# Reshaping a nanobody against a DnaA C-terminal domain-containing protein

The target is a chromosomal replication initiator DnaA C-terminal domain-containing protein from Aquimarina.

Target sequence: MEKIAGKEYSDLQQSIDKLIGKFGMQKAINIIRQLSGTIKVRKNKTQRLKLITVFVISEAFKIFEVEHKEVNGKITKEYKEARMASYHLINQYTRLSYNEIGKYFDQGKFGAYYHIKNCKEILSIPQFNKPFVGRYETLEENLIQFIAQIN

Starting nanobody, numbered sequentially along the chain: QVQLVESGGGLVQAGGSLRLSCAASGRTSDIYEVGWFRQAPGKEREIVGAILWKSGTAYYADSVRGRVTISRDYAQNTVYLQMNSLKPEDTAVYYCAADDDSSTDSSDDPFDFDYWGQGTQVTVSS

Folding the sequences together gives this model.
């Protein structure tokens, strides 16, 4: 009869391997440290998710140099790119639903779905849009640093 | 609760146009987003587009972009799907679906809406 502890350890290792595969070794280590750090025992999950979400959006507007949402009735490229990067990172780091994320941008579940899908496509062929990918990676690095700080 | 009833389906020639309606009743003040979906025989259900109730911002699937327009009428609690340049491939049962503001659904399924209509058949002949 296998020990329950042995199976749980194997499941944990598989989960860690998935995390490394998804984010790379250094990012996975940073995420694990945040989860195992000196976070208060009291649960404040809602506040933490709001802090992460607000940080991503504000940092994205800075990195993508968003000055205006619209010019002459048209949504700017900078805003569109910042929004798309924000959708993907918020979804990836907070597990907020598409409906919840969409509300931050006056969009619904479909808006969030399409922006996340489009972001994944761009990232899968990074040579096609290097400027976006470069800014996205900077944003993600800053997000990981922020998550480590908000214990 | 919200009830949704689609209408406006029927037979149309290829290249023609058709306007579908989705009439909402019940607690319609809480509606946040209304989506249009379609399902052809033997195929998976797919999104056509969606509209935010308050702002009127609409989104469209790539397969129909440029050929459809989604709009809403607050006074009649109705969402419309205008389809132009219809093709035989557009033949399907069309559904409307709605989410309300109180949805805190944690599902990763973007097609999981709170309320669904019964559907209306659209047939596009050659």
């Amino acid at each position: 009869m296998e020990k329950i502890a042995g199976k749980e350890y194997s499941d944990l290792q598989q989960s860690i391997d998935k995390l490394i595969g998804k984010f790379g070794m250094q990012k996975a280590i940073n995420i694990i440290r945040q989860l195992s750090g000196t976070i208060k025992v009291r649960k404040n999950k809602t506040q933490r998710l709001k802090l992460i979400t607000v940080f991503v959006i504000s940092e994205a507007f800075k990195i993508f140099e968003v000055e205006h949402k619209e010019v002459n009735g048209k949504i700017t490229k900078e805003y569109k790119e910042a929004r798309m990067a924000s959708y993907h990172l918020i979804n990836q780091y907070t597990r907020l639903s598409y409906n919840e994320i969409g509300k931050y941008f006056d969009q619904g579940k479909f808006g969030a779905y399409y922006h996340i899908k489009n972001c994944k496509e761009i990232l899968s062929i990074p040579q096609f849009n290097k400027p976006f990918v470069g800014r996205y990676e900077t944003l993600e690095e800053n997000l990981i640093q922020f998550i480590a700080q908000i214990n | 609760q919200v009830q949704l009833v689609e209408s406006g389906g029927g037979l149309v020639q290829a290249g023609g146009s058709l306007r579908l309606s989705c009439a909402a009743s019940g607690r319609t003040s809480d509606i946040y987003e209304v989506g249009w979906f379609r399902q052809a025989p033997g195929k998976e259900r797919e999104i056509v587009g969606a509209i935010l109730w308050k702002s009127g911002t609409a989104y469209y699937a790539d397969s129909v972009r440029g050929r459809v327009t989604i709009s809403r009428d607050y006074a009649q609690n109705t969402v419309y799907l205008q389809m132009n340049s219809l093709k035989p491939e557009d033949t399907a049962v069309y559904y409307c679906a709605a989410d309300d503001d109180s949805s805190t659904d944690s599902s990763d399924d973007p097609f999981d809406f709170d309320y669904w209509g019964q559907g209306t058949q659209v047939t596009v002949s050659s």

Every structure and every effect on binding described here is a computer prediction, not a measurement.

## CDR2 and CDR3 along target residues Asp106 to Tyr113

A50M, in CDR2, gives a poorer predicted binder than the starting template. The nanobody's Ala50 rests against target Phe110, whereas with methionine the complex cannot be placed reliably. The longer side chain may not fit, though there are no contacts to confirm this.

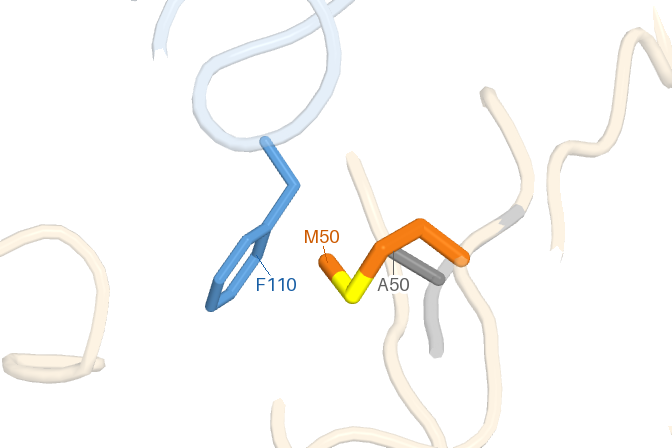
A50M beside target Phe110, with the old side chain in gray, the new one in orange and target residues in blue. Here and below, any dashes link polar atoms that lie close in one sampled model; the text follows the consensus of the predictions, so the two can differ.

With P110G, in CDR3, predicted binding is stronger. Proline leans on target Tyr113, while glycine has no lasting partner. Elsewhere, binder Glu33 and Tyr59 gain hydrogen bonds to the target backbone at Gly108 and Gly111, although binder Tyr32 loses its bond to Gln107. A more flexible loop may let the interface settle differently. This variant becomes the template.

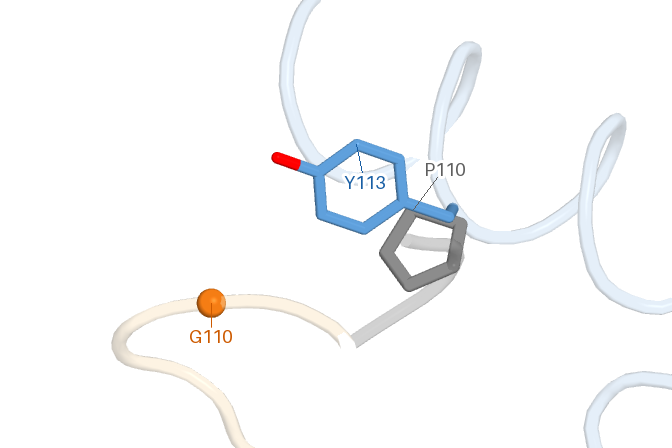
P110G near target Tyr113, with the old binder overlaid on the new pose.

L52E, in CDR2, makes predicted binding much weaker. Leucine lies against target Asp106 and Gln107. Glutamate keeps Gln107 and bonds to the Gly108 backbone, but the pose shifts, and binder Glu33 and Phe37 stop packing against target Phe110. A negative charge so near that aspartate is plausibly unwelcome.

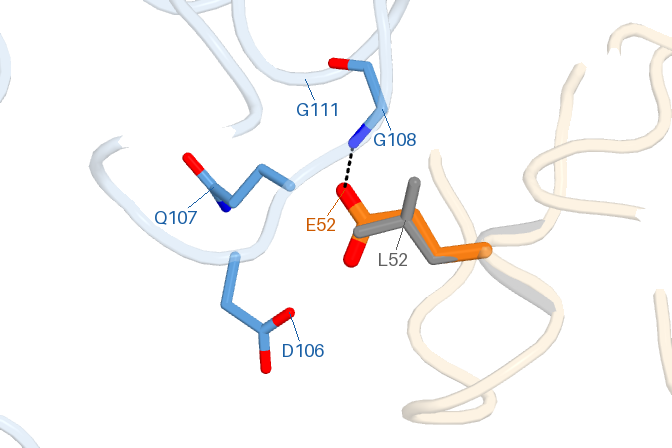
L52E with target Asp106, Gln107, Gly108 and Gly111, the old binder overlaid on the new pose.

The A50F variant is a poorer predicted binder. The ring reaches target Gly111 as well as Phe110, but binder Ile47 loses Phe110, and binder Tyr59 loses its bonds to the target backbone. The extra bulk appears to displace useful neighbors.

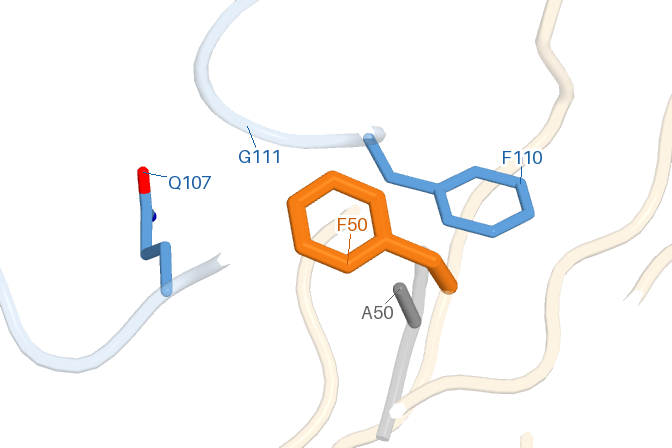
A50F among target Gln107, Phe110 and Gly111.

## The loops around target Gln107, Lys109 and Phe110

E33Q/G35F/F113T yields a far poorer predicted binder, with no dependable pose. In the template, Glu33 of CDR1 hydrogen-bonds to the target backbone from Gly108 to Phe110, binder Gly35 grazes Phe110, and Phe113 of CDR3 covers target Lys109 and Phe110. All the swaps disturb one patch, so none can be singled out.

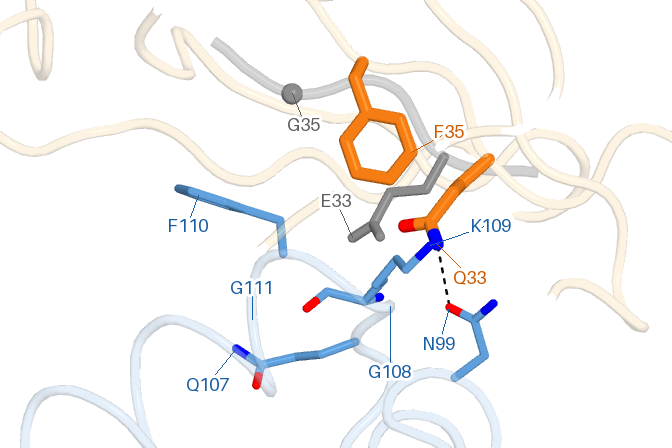
E33Q/G35F with target Asn99 and the stretch from Gln107 to Gly111.

L52V strengthens predicted binding. Valine gives up leucine's contact with target Asp106 but stays on Gln107. Binder Tyr32 recovers its bond to the Gln107 backbone, while binder Phe37 and Asp105 pick up target Tyr113 and Tyr98, respectively. A shorter nonpolar side chain seems to let the surrounding residues seat better, and the swap joins P110G in the template.

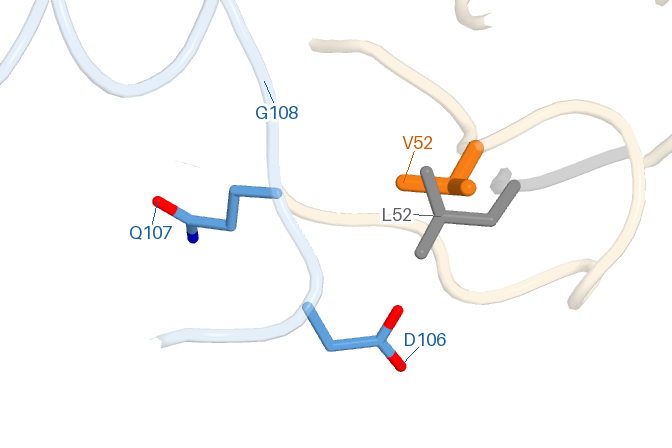
L52V next to target Asp106, Gln107 and Gly108.

For G35K/S106T/F111Y, predicted binding is much weaker. Lysine, like the glycine it replaces, only brushes target Phe110, and threonine loses the faint CDR3 contacts that serine makes around target Ser97. Binder Phe111 sits against target Tyr98, Ala112 and Tyr113, but tyrosine keeps only Tyr113. Binder Glu33 and Phe37 also lose their hold on target Phe110. Any of the swaps could contribute.

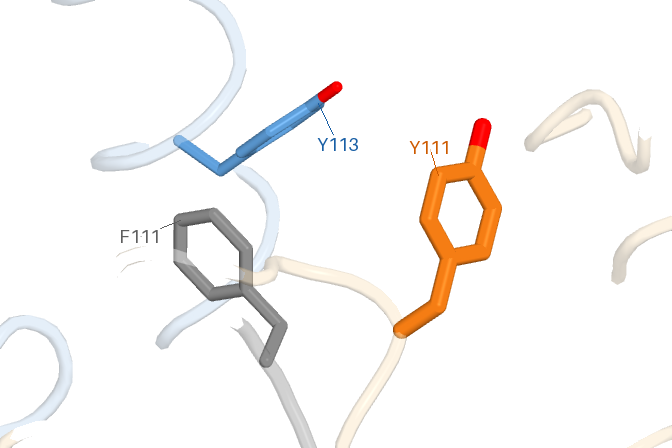
F111Y beside target Tyr113, with the old binder overlaid on the new pose.

F113M produces a much poorer predicted binder. The phenylalanine presses on target Lys109 and Phe110, while methionine hardly reaches Lys109, and binder Glu33 loses bonds to the target backbone. A rigid, flat ring probably supports the lysine's hydrocarbon stem better than a flexible chain does.

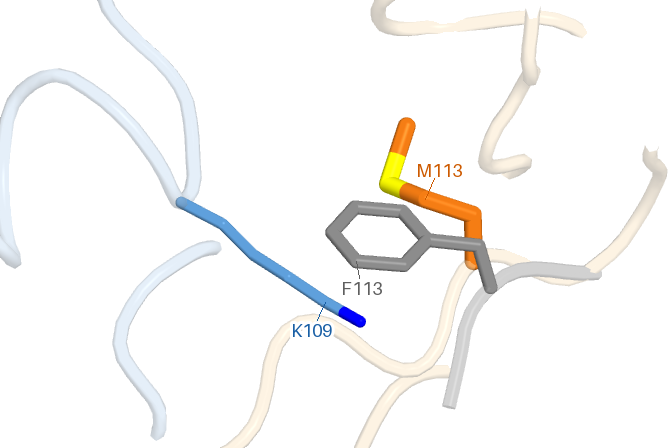
F113M beside target Lys109, with the old binder overlaid on the new pose.

G35Y leaves predicted binding far weaker. Glycine lies at the edge of target Phe110, and with tyrosine no reliable pose emerges. Together with the variants carrying phenylalanine or lysine here, this suggests that the position has little room for a large side chain.

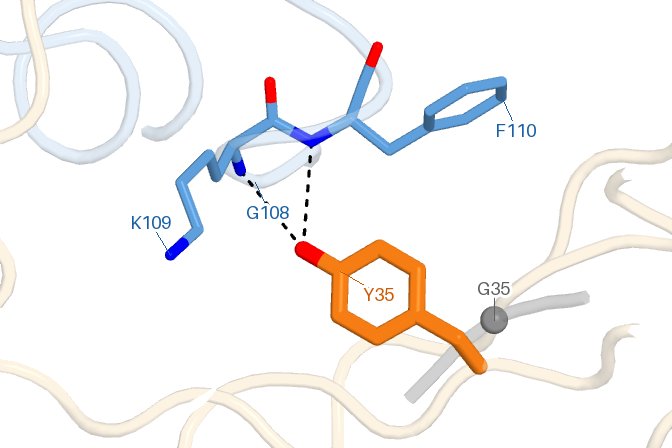
G35Y with target Gly108, Lys109 and Phe110.

## The flanks at target Tyr98, Lys103 and Asp106

D105W, in CDR3, weakens predicted binding. Aspartate forms a salt bridge with target Lys109 and lies against Tyr98, with a hydrogen bond between their backbones. Tryptophan trades these for contact with target Arg95, and binder Ser103 also loses its bond to Lys109. A larger surface apparently cannot replace the charge pair and its supporting contacts.

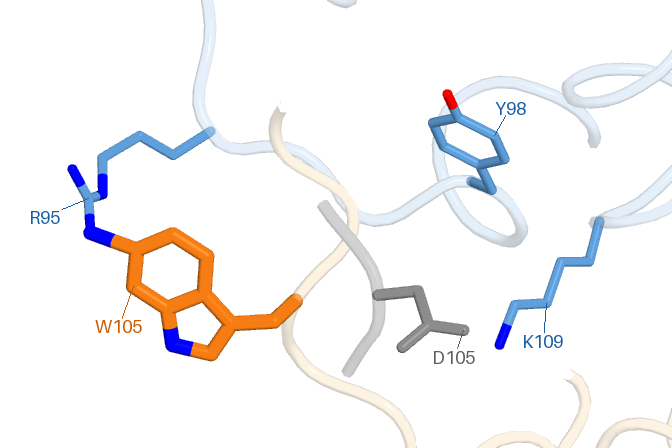
D105W with target Arg95, Tyr98 and Lys109.

The Y32E/T57I/F111Y variant is a far poorer predicted binder. In CDR1, glutamate keeps neither of tyrosine's partners, target Lys103 and Gln107. In CDR2, isoleucine lacks threonine's hydroxyl and loses the hydrogen bond to target Asp106. Binder Tyr111 again holds only target Tyr113, and the salt bridge from binder Asp101 to Lys103 disappears. With losses in every loop, the cause cannot be isolated.

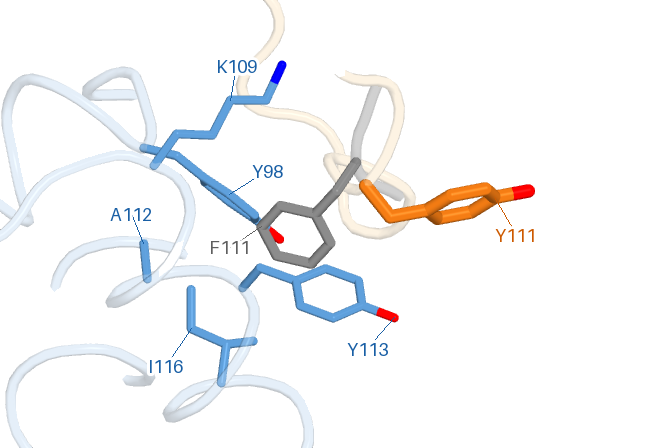
F111Y among target Tyr98, Lys109, Ala112, Tyr113 and Ile116.

Predicted binding is much weaker with T57I/Y59S/D99N. Binder Ile57 touches target Asp106 without bonding to it. Binder Ser59 bonds to target Gln107 and still meets Phe110, but lacks tyrosine's bonds to the Gly108 and Gly111 backbone. In CDR3, neutral asparagine cannot keep aspartate's salt bridge to target Lys109. Both the lost charge and the reduced packing may matter.

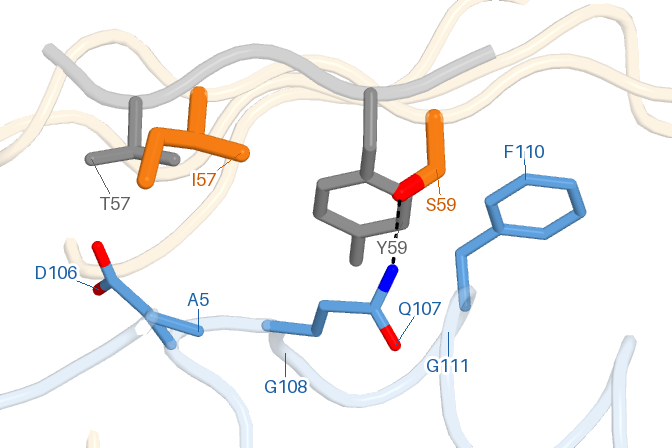
T57I/Y59S with target Asp106, Gln107, Gly108, Phe110 and Gly111.

D108L, in CDR3, leaves predicted binding about the same. Aspartate scarcely meets target Tyr98, whereas leucine nestles against Tyr98, Tyr113 and Lys120. Binder Asp105 and Ser107 lose contacts with Tyr98, however, which may cancel the gain. The template keeps its aspartate.

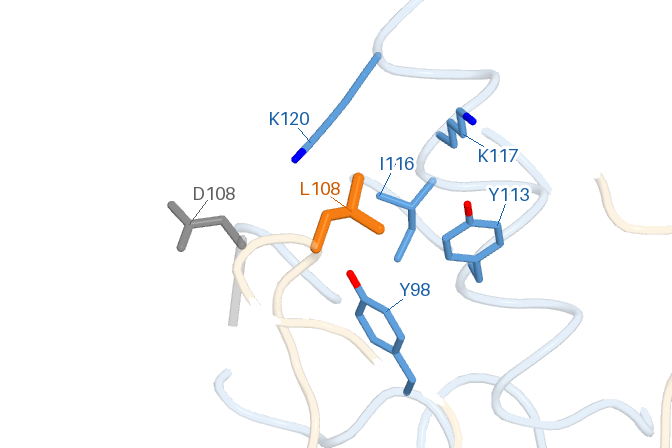
D108L with target Tyr98, Tyr113 and Lys120, the old binder overlaid on the new pose.

## CDR2 along target Asp106 to Tyr114, and the edge of CDR3

A50D/Y59V/F111L gives a better predicted binder. The pose shifts, and binder Asp50 keeps alanine's contact with target Phe110 while hydrogen-bonding to the backbone of Lys109 and Phe110. Backbone NH groups are natural partners for a carboxylate, and Asp50 seems to take over part of this job from binder Glu33.

Binder Val59 gives up tyrosine's hydrogen bonds but extends its packing to target Tyr114, which also gains a bond from framework Asp62. Binder Leu111 exchanges target Tyr98 and Ala112 for Lys109 and Phe110, keeping Tyr113. The credit belongs to the combination, and all three swaps enter the template.

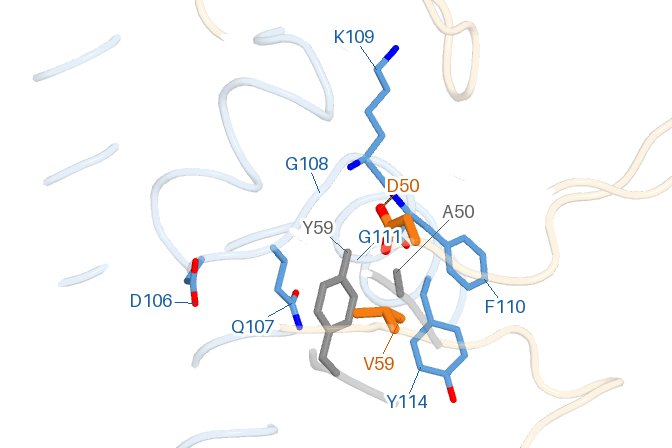
A50D/Y59V with target Asp106 through Gly111 and Tyr114.

With V52N, predicted binding is far weaker. Valine rests on target Gln107, but asparagine only skims Asp106 to Gly108. Binder Ser55 loses its hydrogen bond to target Asp106, and the bond from binder Thr57 moves to that residue's backbone. As with glutamate, a polar group seems a poor substitute for nonpolar packing here.

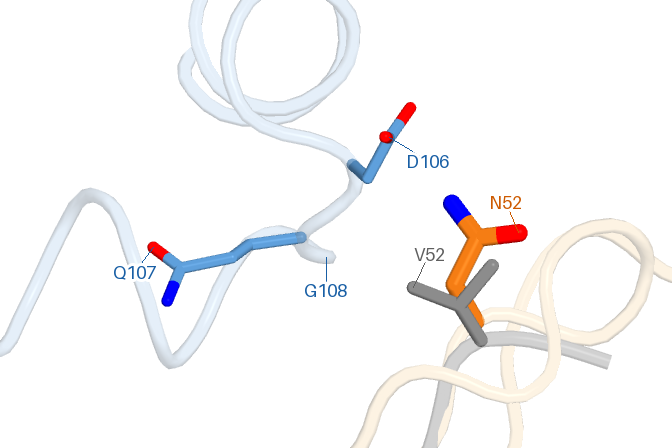
V52N next to target Asp106, Gln107 and Gly108.

D108G leaves predicted binding essentially unchanged. In this template the aspartate has no steady partner, and glycine makes only glancing contact with target Tyr98. The position appears tolerant, and the swap is not carried forward.

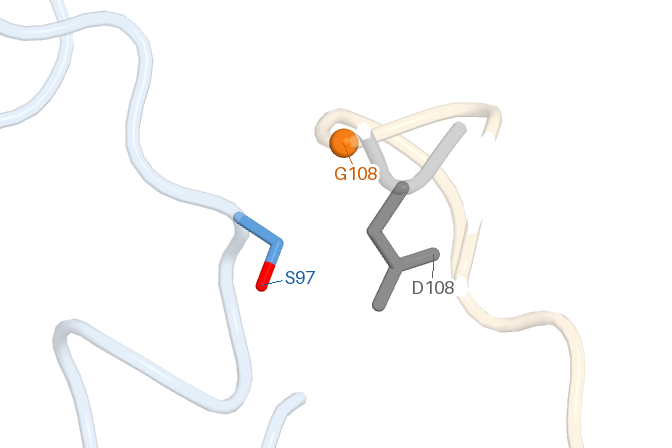
D108G near target Ser97, with the old binder overlaid on the new pose.

V59S results in a poorer predicted binder. Valine spans target Gln107, Phe110, Gly111 and Tyr114, while serine retains only Phe110. The smaller, polar side chain probably covers too little of this partly aromatic surface, so valine stays.

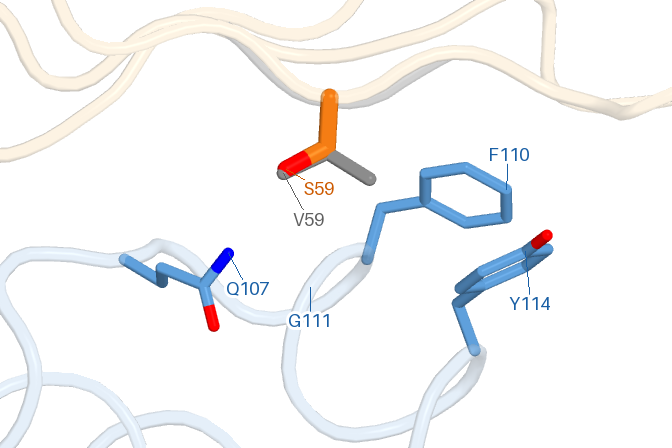
V59S among target Gln107, Phe110, Gly111 and Tyr114.

## The whole interface

The best design carries A50D/L52V/Y59V/P110G/F111L. It is a far better predicted binder than the starting nanobody, and its interface is modelled with confidence.

Final sequence: QVQLVESGGGLVQAGGSLRLSCAASGRTSDIYEVGWFRQAPGKEREIVGDIVWKSGTAVYADSVRGRVTISRDYAQNTVYLQMNSLKPEDTAVYYCAADDDSSTDSSDDGLDFDYWGQGTQVTVSS

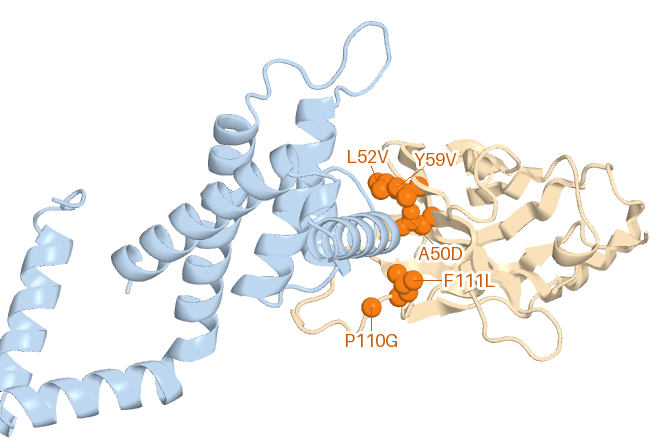
The final complex, with the target pale blue, the binder pale orange and side chains that differ from the start as orange spheres.

The predictions favor a binder that surrounds the target's Gln107 to Tyr114 stretch, especially Lys109 and Phe110. Acidic side chains at binder positions 33 and 50 bond to the backbone there, while binder Asp99 and Asp101 pair with target Lys109 and Lys103. Nonpolar packing comes from the binder's compact valines at 52 and 59, from Ile47 and Leu111, and from an aromatic ring at 113. Around them, binder Tyr32 holds target Lys103 and Gln107, binder Ser55 and Thr57 bond to Asp106, and framework Asp62 and Arg65 bond to Tyr114. Glycine is preferred to proline at binder position 110, while the swaps at 108 make little difference.

On the binder, the predictions argue against bulky side chains at 35 and 50, polar ones at 52, serine at 59, methionine at 113 and tryptophan at 105. A new contact is worth judging by what it costs the neighboring residues, above all those that hold target Lys109 and Phe110.